# Editing an antibody Fv against a stress-response A/B barrel protein

The starting design was an antibody Fv modelled against a stress-response A/B barrel domain-containing protein from Eubacteriales. It sat across a largely helical surface, which both VH and VL touched.

Target sequence: MIRHIVMFKFKEEAEGRSKKENIDIAKKMFMELKNEITYIFKDEVKINSEEADSSNYDLIYIADFNNIEELNKYSVHPEHLKLVSFIKNVREERACIDFEI

Starting design: VH: QVQLVQSGAEVKKPGASVKVSCKAFGYTFTYYSIHWVRQAPGQGLEWVGWINMEEGVTKYAQKFQGRVTMTRDTSISTAYMELSRLRSDDTAVYYCARLRADEWAKNKQVWGQGTMVTVSS VL: DIQMTQSPSSVSASVGDRVTIACRASQDIDDYLNWYQQRPGKAPQLLIYAADDLISGVPSRFSGSGSGTDFTLTINSLQPEDFATYYCQQHQTSITTFGGGTKLEIK

Backbone model:
Amino acid sequence: MIRHIVMFKFKEEAEGRSKKENIDIAKKMFMELKNEITYIFKDEVKINSEEADSSNYDLIYIADFNNIEELNKYSVHPEHLKLVSFIKNVREERACIDFEI
Amino acid sequence: QVQLVQSGAEVKKPGASVKVSCKAFGYTFTYYSIHWVRQAPGQGLEWVGWINMEEGVTKYAQKFQGRVTMTRDTSISTAYMELSRLRSDDTAVYYCARLRADEWAKNKQVWGQGTMVTVSS
Amino acid sequence: DIQMTQSPSSVSASVGDRVTIACRASQDIDDYLNWYQQRPGKAPQLLIYAADDLISGVPSRFSGSGSGTDFTLTINSLQPEDFATYYCQQHQTSITTFGGGTKLEIK
């Protein structure tokens, strides 16, 4: 089984919206992925705590896949690509790790 | 305009089967799953199941396992729900719905008009 | 399947009242909870998603709160158009479930 973890740091303002607004939009897009992408086993999306260091990444998405082939299918899935298109316009940084569990 | 249009009302006897259709307009059918939700007269909403349009994968509420089959025909943008071995307590309005709601992408939920299925002896 | 329990099953209230509706999940669903309004003879309409985020066009007198297993929908200063049935819905897993509903009636 493969665990996919991605984190984003957002711009203070982008696309005519605040950082908080863009984070909320991204969170909702992540929450909807498994409604369309049937091979996501388990997922979780969380936002950096308001009391935590503001230099931290802002949002984390964690998803489990049966294998790397399904993760590769996820990467090119139309629903994922819509999310990537949005995120590219509002993020400053992205970090990602994929590992066996 | 985005909409889901369902087949007309049906009257069935116990033990029969019913197949309800749901035709999609105004969006790329294969990009969104369809859910089926029923509502018995005077009762609450009950999720029956869903079907992913691209892969045809289905998941059903445990209560309906073995009695419900959901299919689609992507060539005519139509989803189907078939319920077999009907009982009087299957009398309900059956909705199809695209539950994806994403206001940023202008993707709102879309509900069909509902199909009344009446099961009586 | 995750069970969703709504309370009360019905409530009578007057225009201008504050109403609170509760929803409890049988297991932790984080904030994967939606609220719907359904008028008689109509399909349900989504009001709130992710427990507390109002859908565009929903009046600010509606608010949602909660995380984990316990959630509330609050209507401040009830209006005539708010008399309807309200449902919670979880979508933490690909198998979704609705609460039993809360009918809000005019007193």

The structures described here were computed, and every binding outcome was inferred from them without measurement. Numbering is sequential along each chain, and binder residues are marked VH or VL.

VH S33 and N52 hydrogen-bonded to the target around N35 and E36, while VH W50 and V57 rested against target T38. VH R100 paired with target E79, and VH W104 lay against target I25 and F86. VL Y32 covered target M31 and K34, and VL D30, D31 and D53 formed salt bridges with target K46, K27 and K28, respectively.

Each mutant was compared with the parent sequence, meaning the best design up to that point.

## VL Y to I at position 32

Changing Y to I at VL position 32, in CDR-L1, was predicted to diminish binding. The tyrosine had packed against target M31 and K34 and hydrogen-bonded to D43. Isoleucine lacks both ring and hydroxyl, a plausible cause, although the mutant could not be placed reliably.

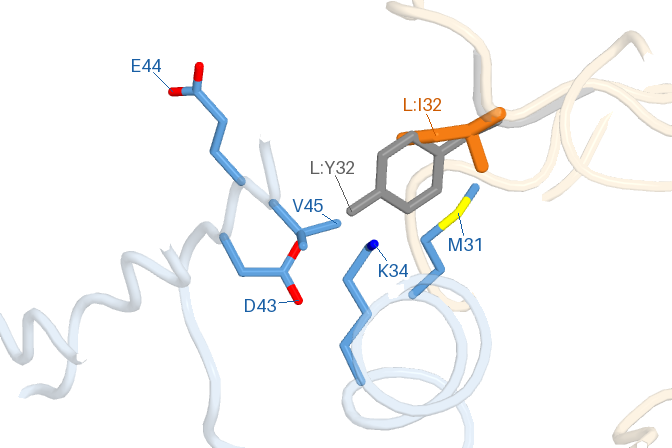
VL Y (gray) to I (orange) at position 32, laid onto the parent's pose, with target M31, K34, D43, E44 and V45 in blue. The close-ups each come from a single predicted structure, whose polar contacts are dashed; some don't hold up in repeat predictions, and the text doesn't count them.

## VL D to E at position 31

The mutant with D to E at VL position 31 ranked about the same and was set aside. Either acid formed a salt bridge with target K27, whose flexible side chain probably accommodated the extra length.

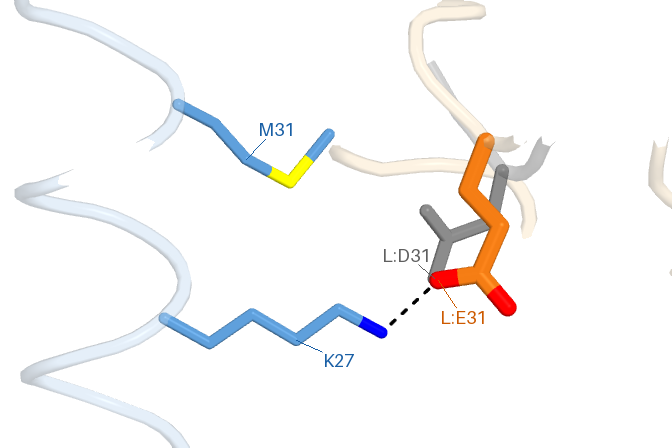
VL D to E at position 31, with target K27 and M31.

## VH A to L at position 105 and VL S to R at position 94

Together, A to L at VH position 105 and S to R at VL position 94 were predicted to boost binding greatly. Neither original residue had made a steady target contact. VH L105, in CDR-H3, only grazed target K82. VL R94, in CDR-L3, packed against target K34 and T38 and hydrogen-bonded to the backbone of K34, I37, T38 and I40. Arginine's broad guanidinium group suits such a cluster of carbonyl oxygens.

Elsewhere, VL Y32 lost its bond to target D43, and VL D30 no longer lay near the like-charged target E44. This mutant alone could not apportion the gain, and both edits entered the parent sequence.

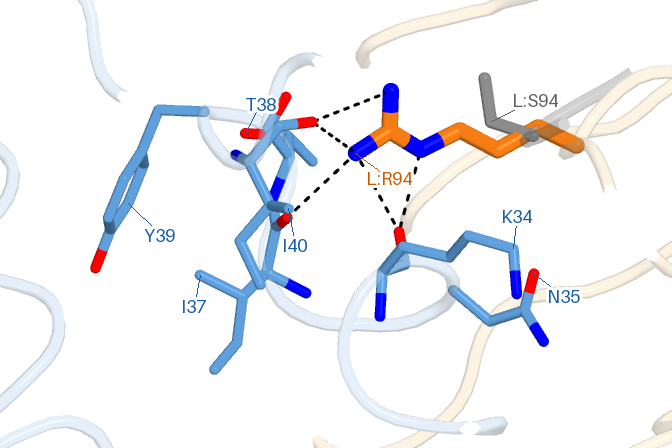
VL S to R at position 94, with target K34, I37, T38 and I40.

## VH Y to H at position 32

Predicted binding was essentially unchanged by Y to H at VH position 32, in CDR-H1. Tyrosine had skimmed target E36, E79 and K82, and histidine still brushed the glutamates, suggesting a peripheral position. VH W104 lost its packing against target R17 without evident cost. The edit was not kept.

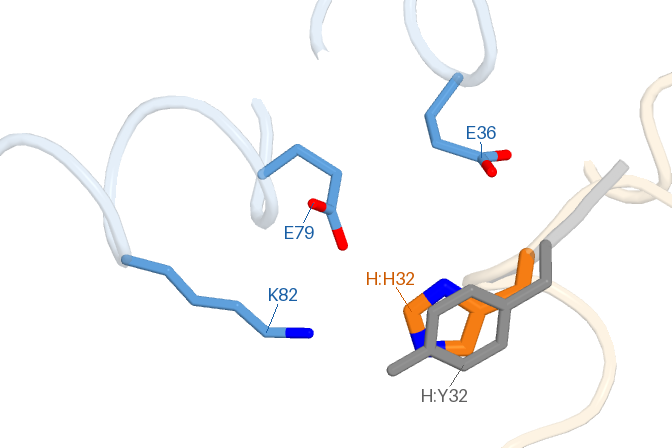
VH Y to H at position 32, with target E36, E79 and K82.

## VL Q to K at position 92

With Q to K at VL position 92, the mutant ranked better and became the parent sequence. Glutamine had lightly touched target K34, and lysine also reached toward D43 and E44, while VH W104 lost contact with target R17. Attraction to the acidic patch may have helped, but such faint contacts did not establish the cause.

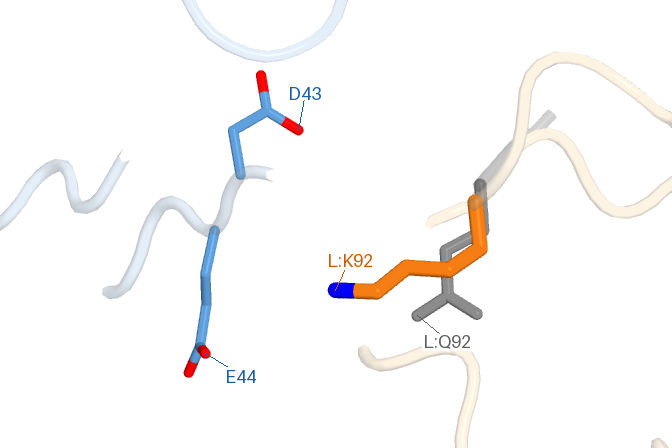
VL Q to K at position 92, with target D43 and E44.

## VL D to L at position 30

The edit D to L at VL position 30 ranked worse. Aspartate had formed a salt bridge with target K46 while lying near the like-charged E44. Leucine packed against both, and VL K92 gained a hydrogen bond to the backbone of target D43. The lost charge pair apparently outweighed these gains and the relief of repulsion.

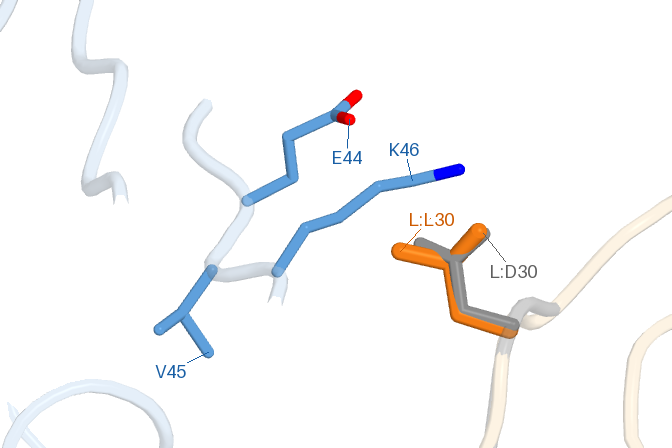
VL D to L at position 30, with target E44, V45 and K46.

## VL D to S at position 31

Changing D to S at VL position 31 left the ranking about level, and the parent sequence stood. A hydrogen bond to target K27 replaced the salt bridge, suggesting that a polar partner was sufficient for this lysine.

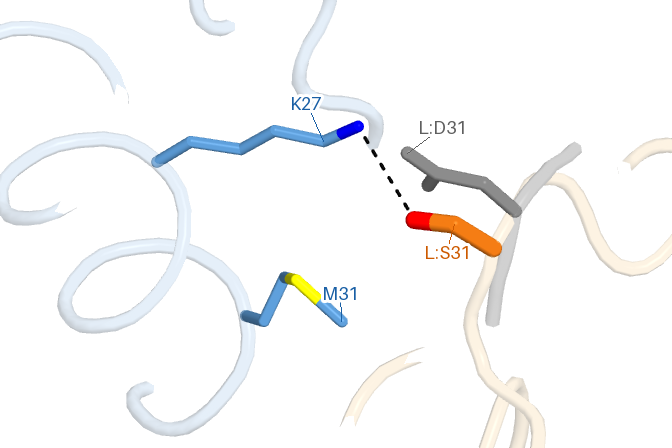
VL D to S at position 31, with target K27 and M31.

## VH R to K at position 100 and VL Y to A at position 32

Combining R to K at VH position 100 with Y to A at VL position 32 was predicted to diminish binding sharply. The lysine preserved arginine's packing against target E32 and salt bridge to E79, but came near the positive K82. Alanine scarcely reached target M31, which tyrosine had covered. VL H91 also lost its backbone hydrogen bond to target K34, and VL R94 its packing there. Repulsion, lost packing or both could have been responsible.

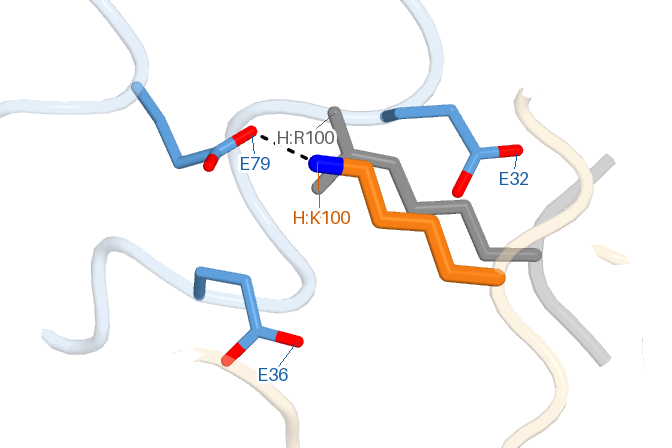
VH R to K at position 100, with target E32, E36 and E79.

## VL R to Y at position 94

The mutant carrying R to Y at VL position 94 ranked far worse. Arginine's hydrogen bonds to the target backbone disappeared, leaving glancing contacts with K34, N35 and T38. Bulk alone evidently could not replace a charged group rich in hydrogen-bond donors.

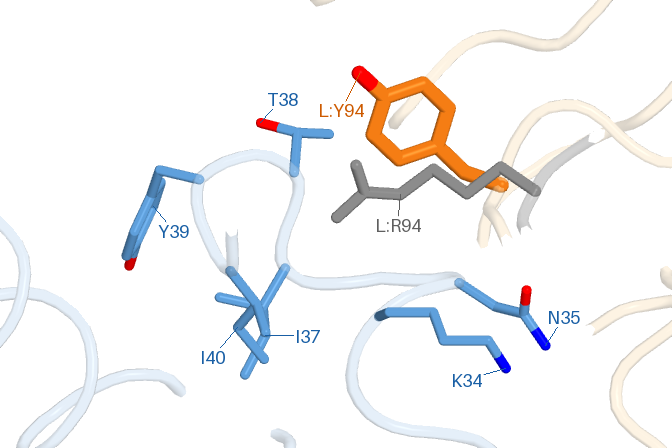
VL R to Y at position 94, with target K34, N35, T38 and I40.

## VL D to E at position 30

The edit D to E at VL position 30 made no appreciable difference to predicted binding and was not retained. Like aspartate, glutamate paired with target K46 and lay near E44. Beside the leucine result, this suggested that charge mattered more than length.

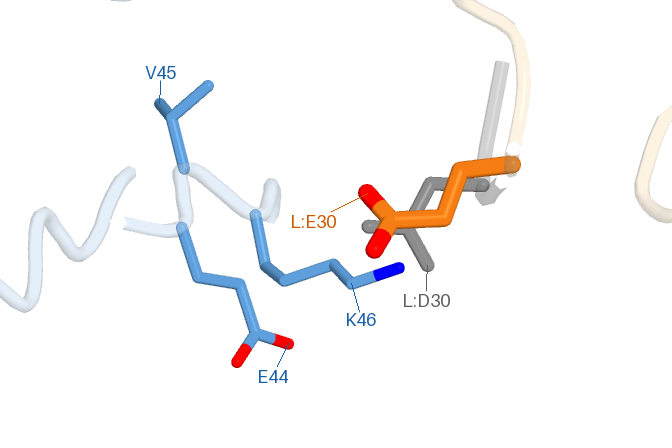
VL D to E at position 30, with target E44, V45 and K46.

## VH N to H at position 52 and W to K at position 104

A mutant with N to H at VH position 52 and W to K at VH position 104 ranked far worse. Histidine, in CDR-H2, kept the contact with target T38 and added packing against E36 and a hydrogen bond to its backbone. Tryptophan had lain against target M29 and K82 in this parent, whereas lysine met I25. Losing the broad aromatic surface may have hurt, but the edits' effects were not separated.

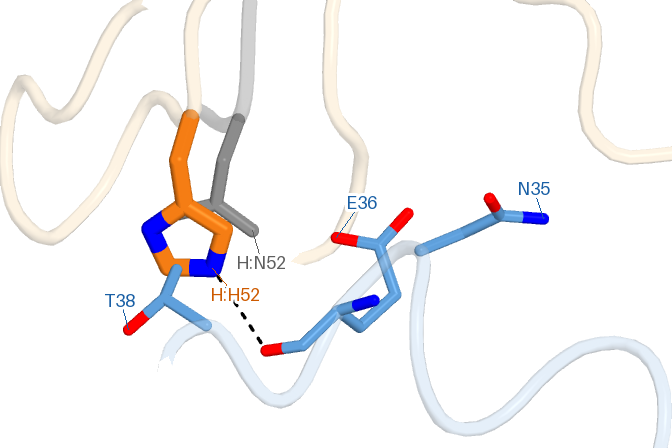
VH N to H at position 52, with target N35, E36 and T38.

## VH N to H at position 52 and VL R to K at position 94

Pairing N to H at VH position 52 with R to K at VL position 94 was predicted to diminish binding greatly. Histidine again added contacts with target E36. Lysine retained hydrogen bonds to the target backbone at T38 and I40, but lost those at K34 and I37, along with the packing against T38. Either edit could have contributed.

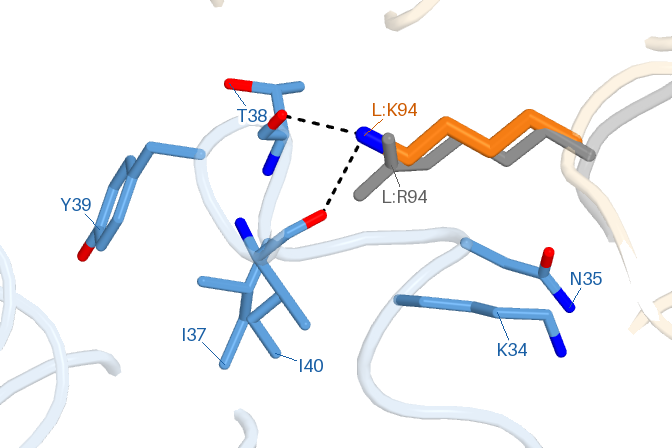
VL R to K at position 94, with target K34, I37, T38 and I40.

## VH S to F at position 33

Changing S to F at VH position 33 gave a mutant that ranked far worse. Serine had hydrogen-bonded to the backbone of target N35 and, through both side chain and backbone, to E36. No dependable pose emerged for phenylalanine, which lacks the hydroxyl and was probably too large for this close polar contact.

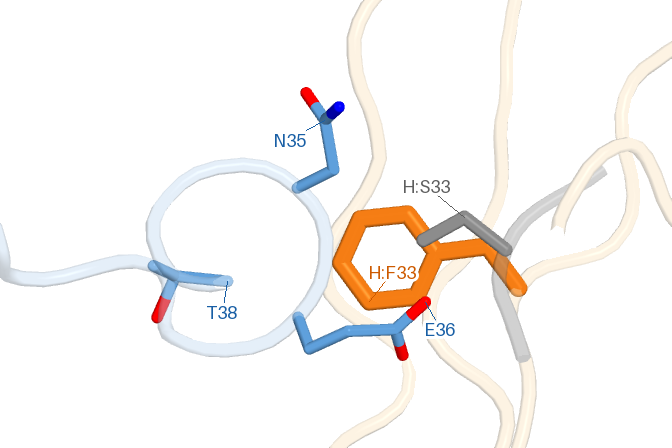
VH S to F at position 33, with target N35, E36 and T38.

## VH R to K at position 100 and W to Q at position 104

The combination of R to K at VH position 100 and W to Q at VH position 104 ranked worse. Lysine maintained the contacts with target E32 and E79, while glutamine touched target I25 in place of tryptophan's M29 and K82. Reduced nonpolar packing was a reasonable explanation, though neither edit was tested alone.

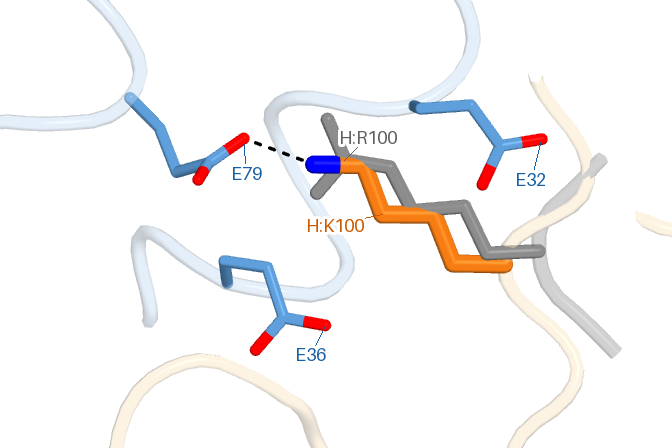
VH R to K at position 100, with target E32, E36 and E79.

## VH E to I at position 55

The edit E to I at VH position 55, in CDR-H2, was predicted to diminish binding substantially. A hydrogen bond to target T38 gave way to simple packing. Farther off, VH W104 gained contact with target K28, and VL A50 lost contact with target M31. The site seemed to prefer a polar acceptor, though these changes did not fully explain so large a drop.

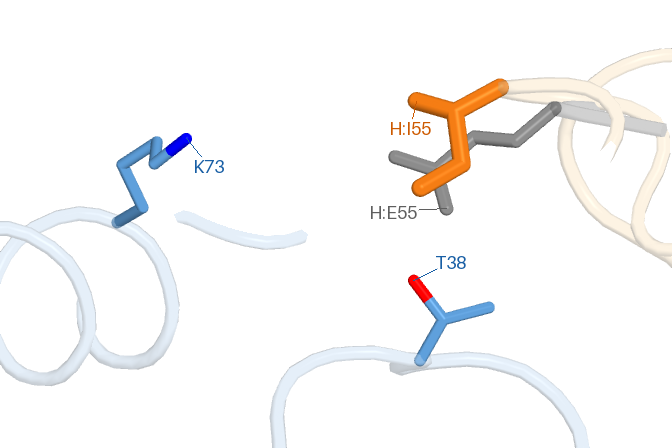
VH E to I at position 55, with target T38 and K73.

## VL R to K at position 94

On its own, R to K at VL position 94 ranked worse. Lysine again bonded to the target backbone at T38 and I40 but missed K34 and I37, so positive charge seemed to replace only part of arginine's role. The larger drop when VH H52 accompanied it suggested that the histidine had carried a cost despite its added contacts.

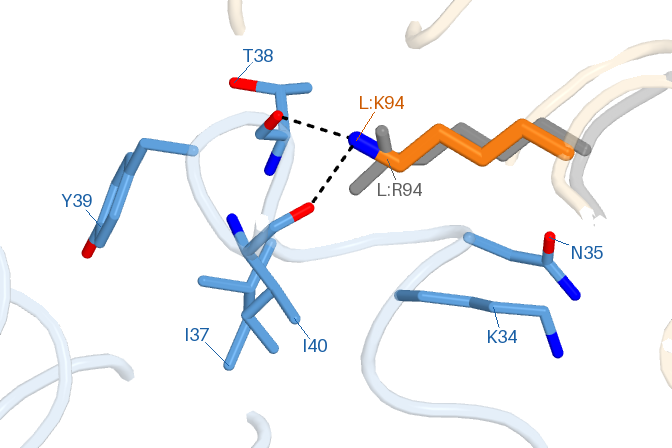
VL R to K at position 94, with target K34, I37, T38 and I40.

## VL R to D at position 94

Reversing the charge with R to D at VL position 94 was predicted to diminish binding severely. The mutant had no reliable placement on the target. Short and negative, aspartate could not donate arginine's hydrogen bonds and would probably repel the backbone oxygens.

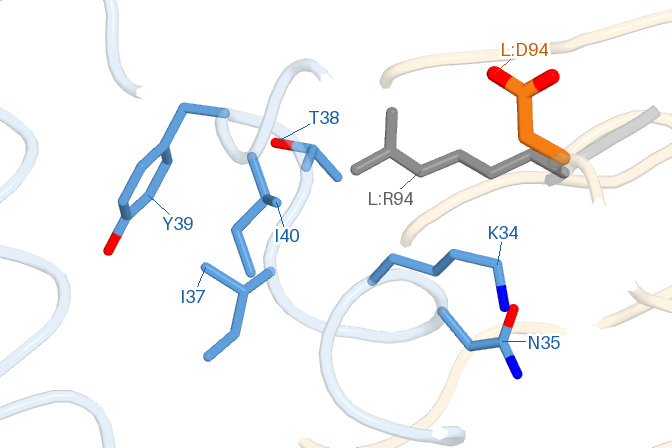
VL R to D at position 94, with target K34, I37, T38 and I40.

## VL H to W at position 91

Changing H to W at VL position 91, in CDR-L3, was predicted to boost binding, and the edit was kept. Histidine had bonded through its backbone to target K34, whereas tryptophan packed against M31 and E32. VL A50 lost contact with target M31. Meanwhile, VH R100 gained a salt bridge to target E32, and VH D102 packed against that glutamate despite their like charges. The larger ring probably covered the helix more fully.

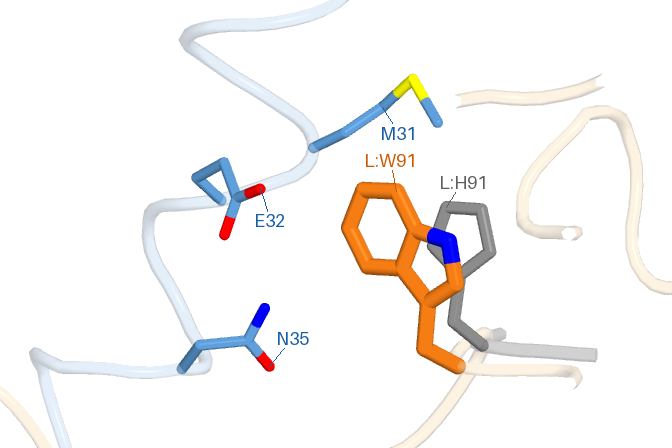
VL H to W at position 91, with target M31, E32 and N35.

## The final design and what the target favors

The best design combined VH L105 with VL W91, K92 and R94. It ranked far better than the start, and its interface was predicted with confidence.

Final design: VH: QVQLVQSGAEVKKPGASVKVSCKAFGYTFTYYSIHWVRQAPGQGLEWVGWINMEEGVTKYAQKFQGRVTMTRDTSISTAYMELSRLRSDDTAVYYCARLRADEWLKNKQVWGQGTMVTVSS VL: DIQMTQSPSSVSASVGDRVTIACRASQDIDDYLNWYQQRPGKAPQLLIYAADDLISGVPSRFSGSGSGTDFTLTINSLQPEDFATYYCQQWKTRITTFGGGTKLEIK

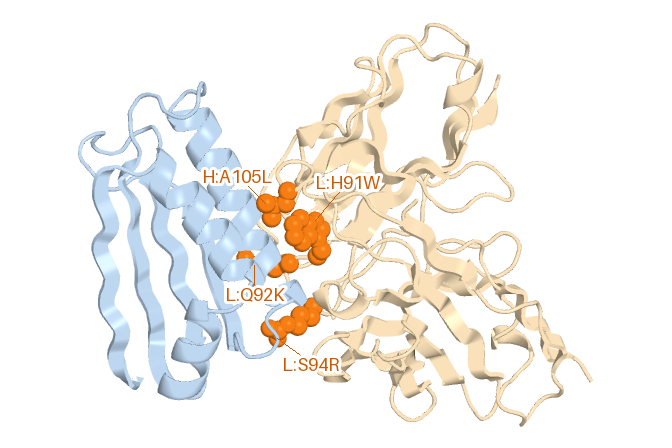
The final complex, with the target pale blue, the binder pale orange and side chains that differ from the start as orange spheres.

The predictions most clearly favored arginine at VL 94, donating hydrogen bonds to the target backbone between K34 and I40. Nearby, they favored small, polar serine at VH 33, asparagine at VH 52 and glutamate at VH 55, which in the final design engaged target T38 and K73. Aromatic residues suited the nonpolar surfaces, with VL Y32 and W91 over target M31. VH W104 lay against target R17, I25, M29 and F86, and VH R100 paired with target E32, E36 and E79, though both were tested only in combined edits.

At the edge, the predictions favored an acid at VL 30 and lysine at VL 92, while tolerating polar alternatives at VL 31 and histidine at VH 32. They disfavored replacing VL R94 even with lysine, shrinking the aromatic contacts, crowding VH 33, and trading the polar bonds of VL 30 or VH 55 for hydrophobic packing.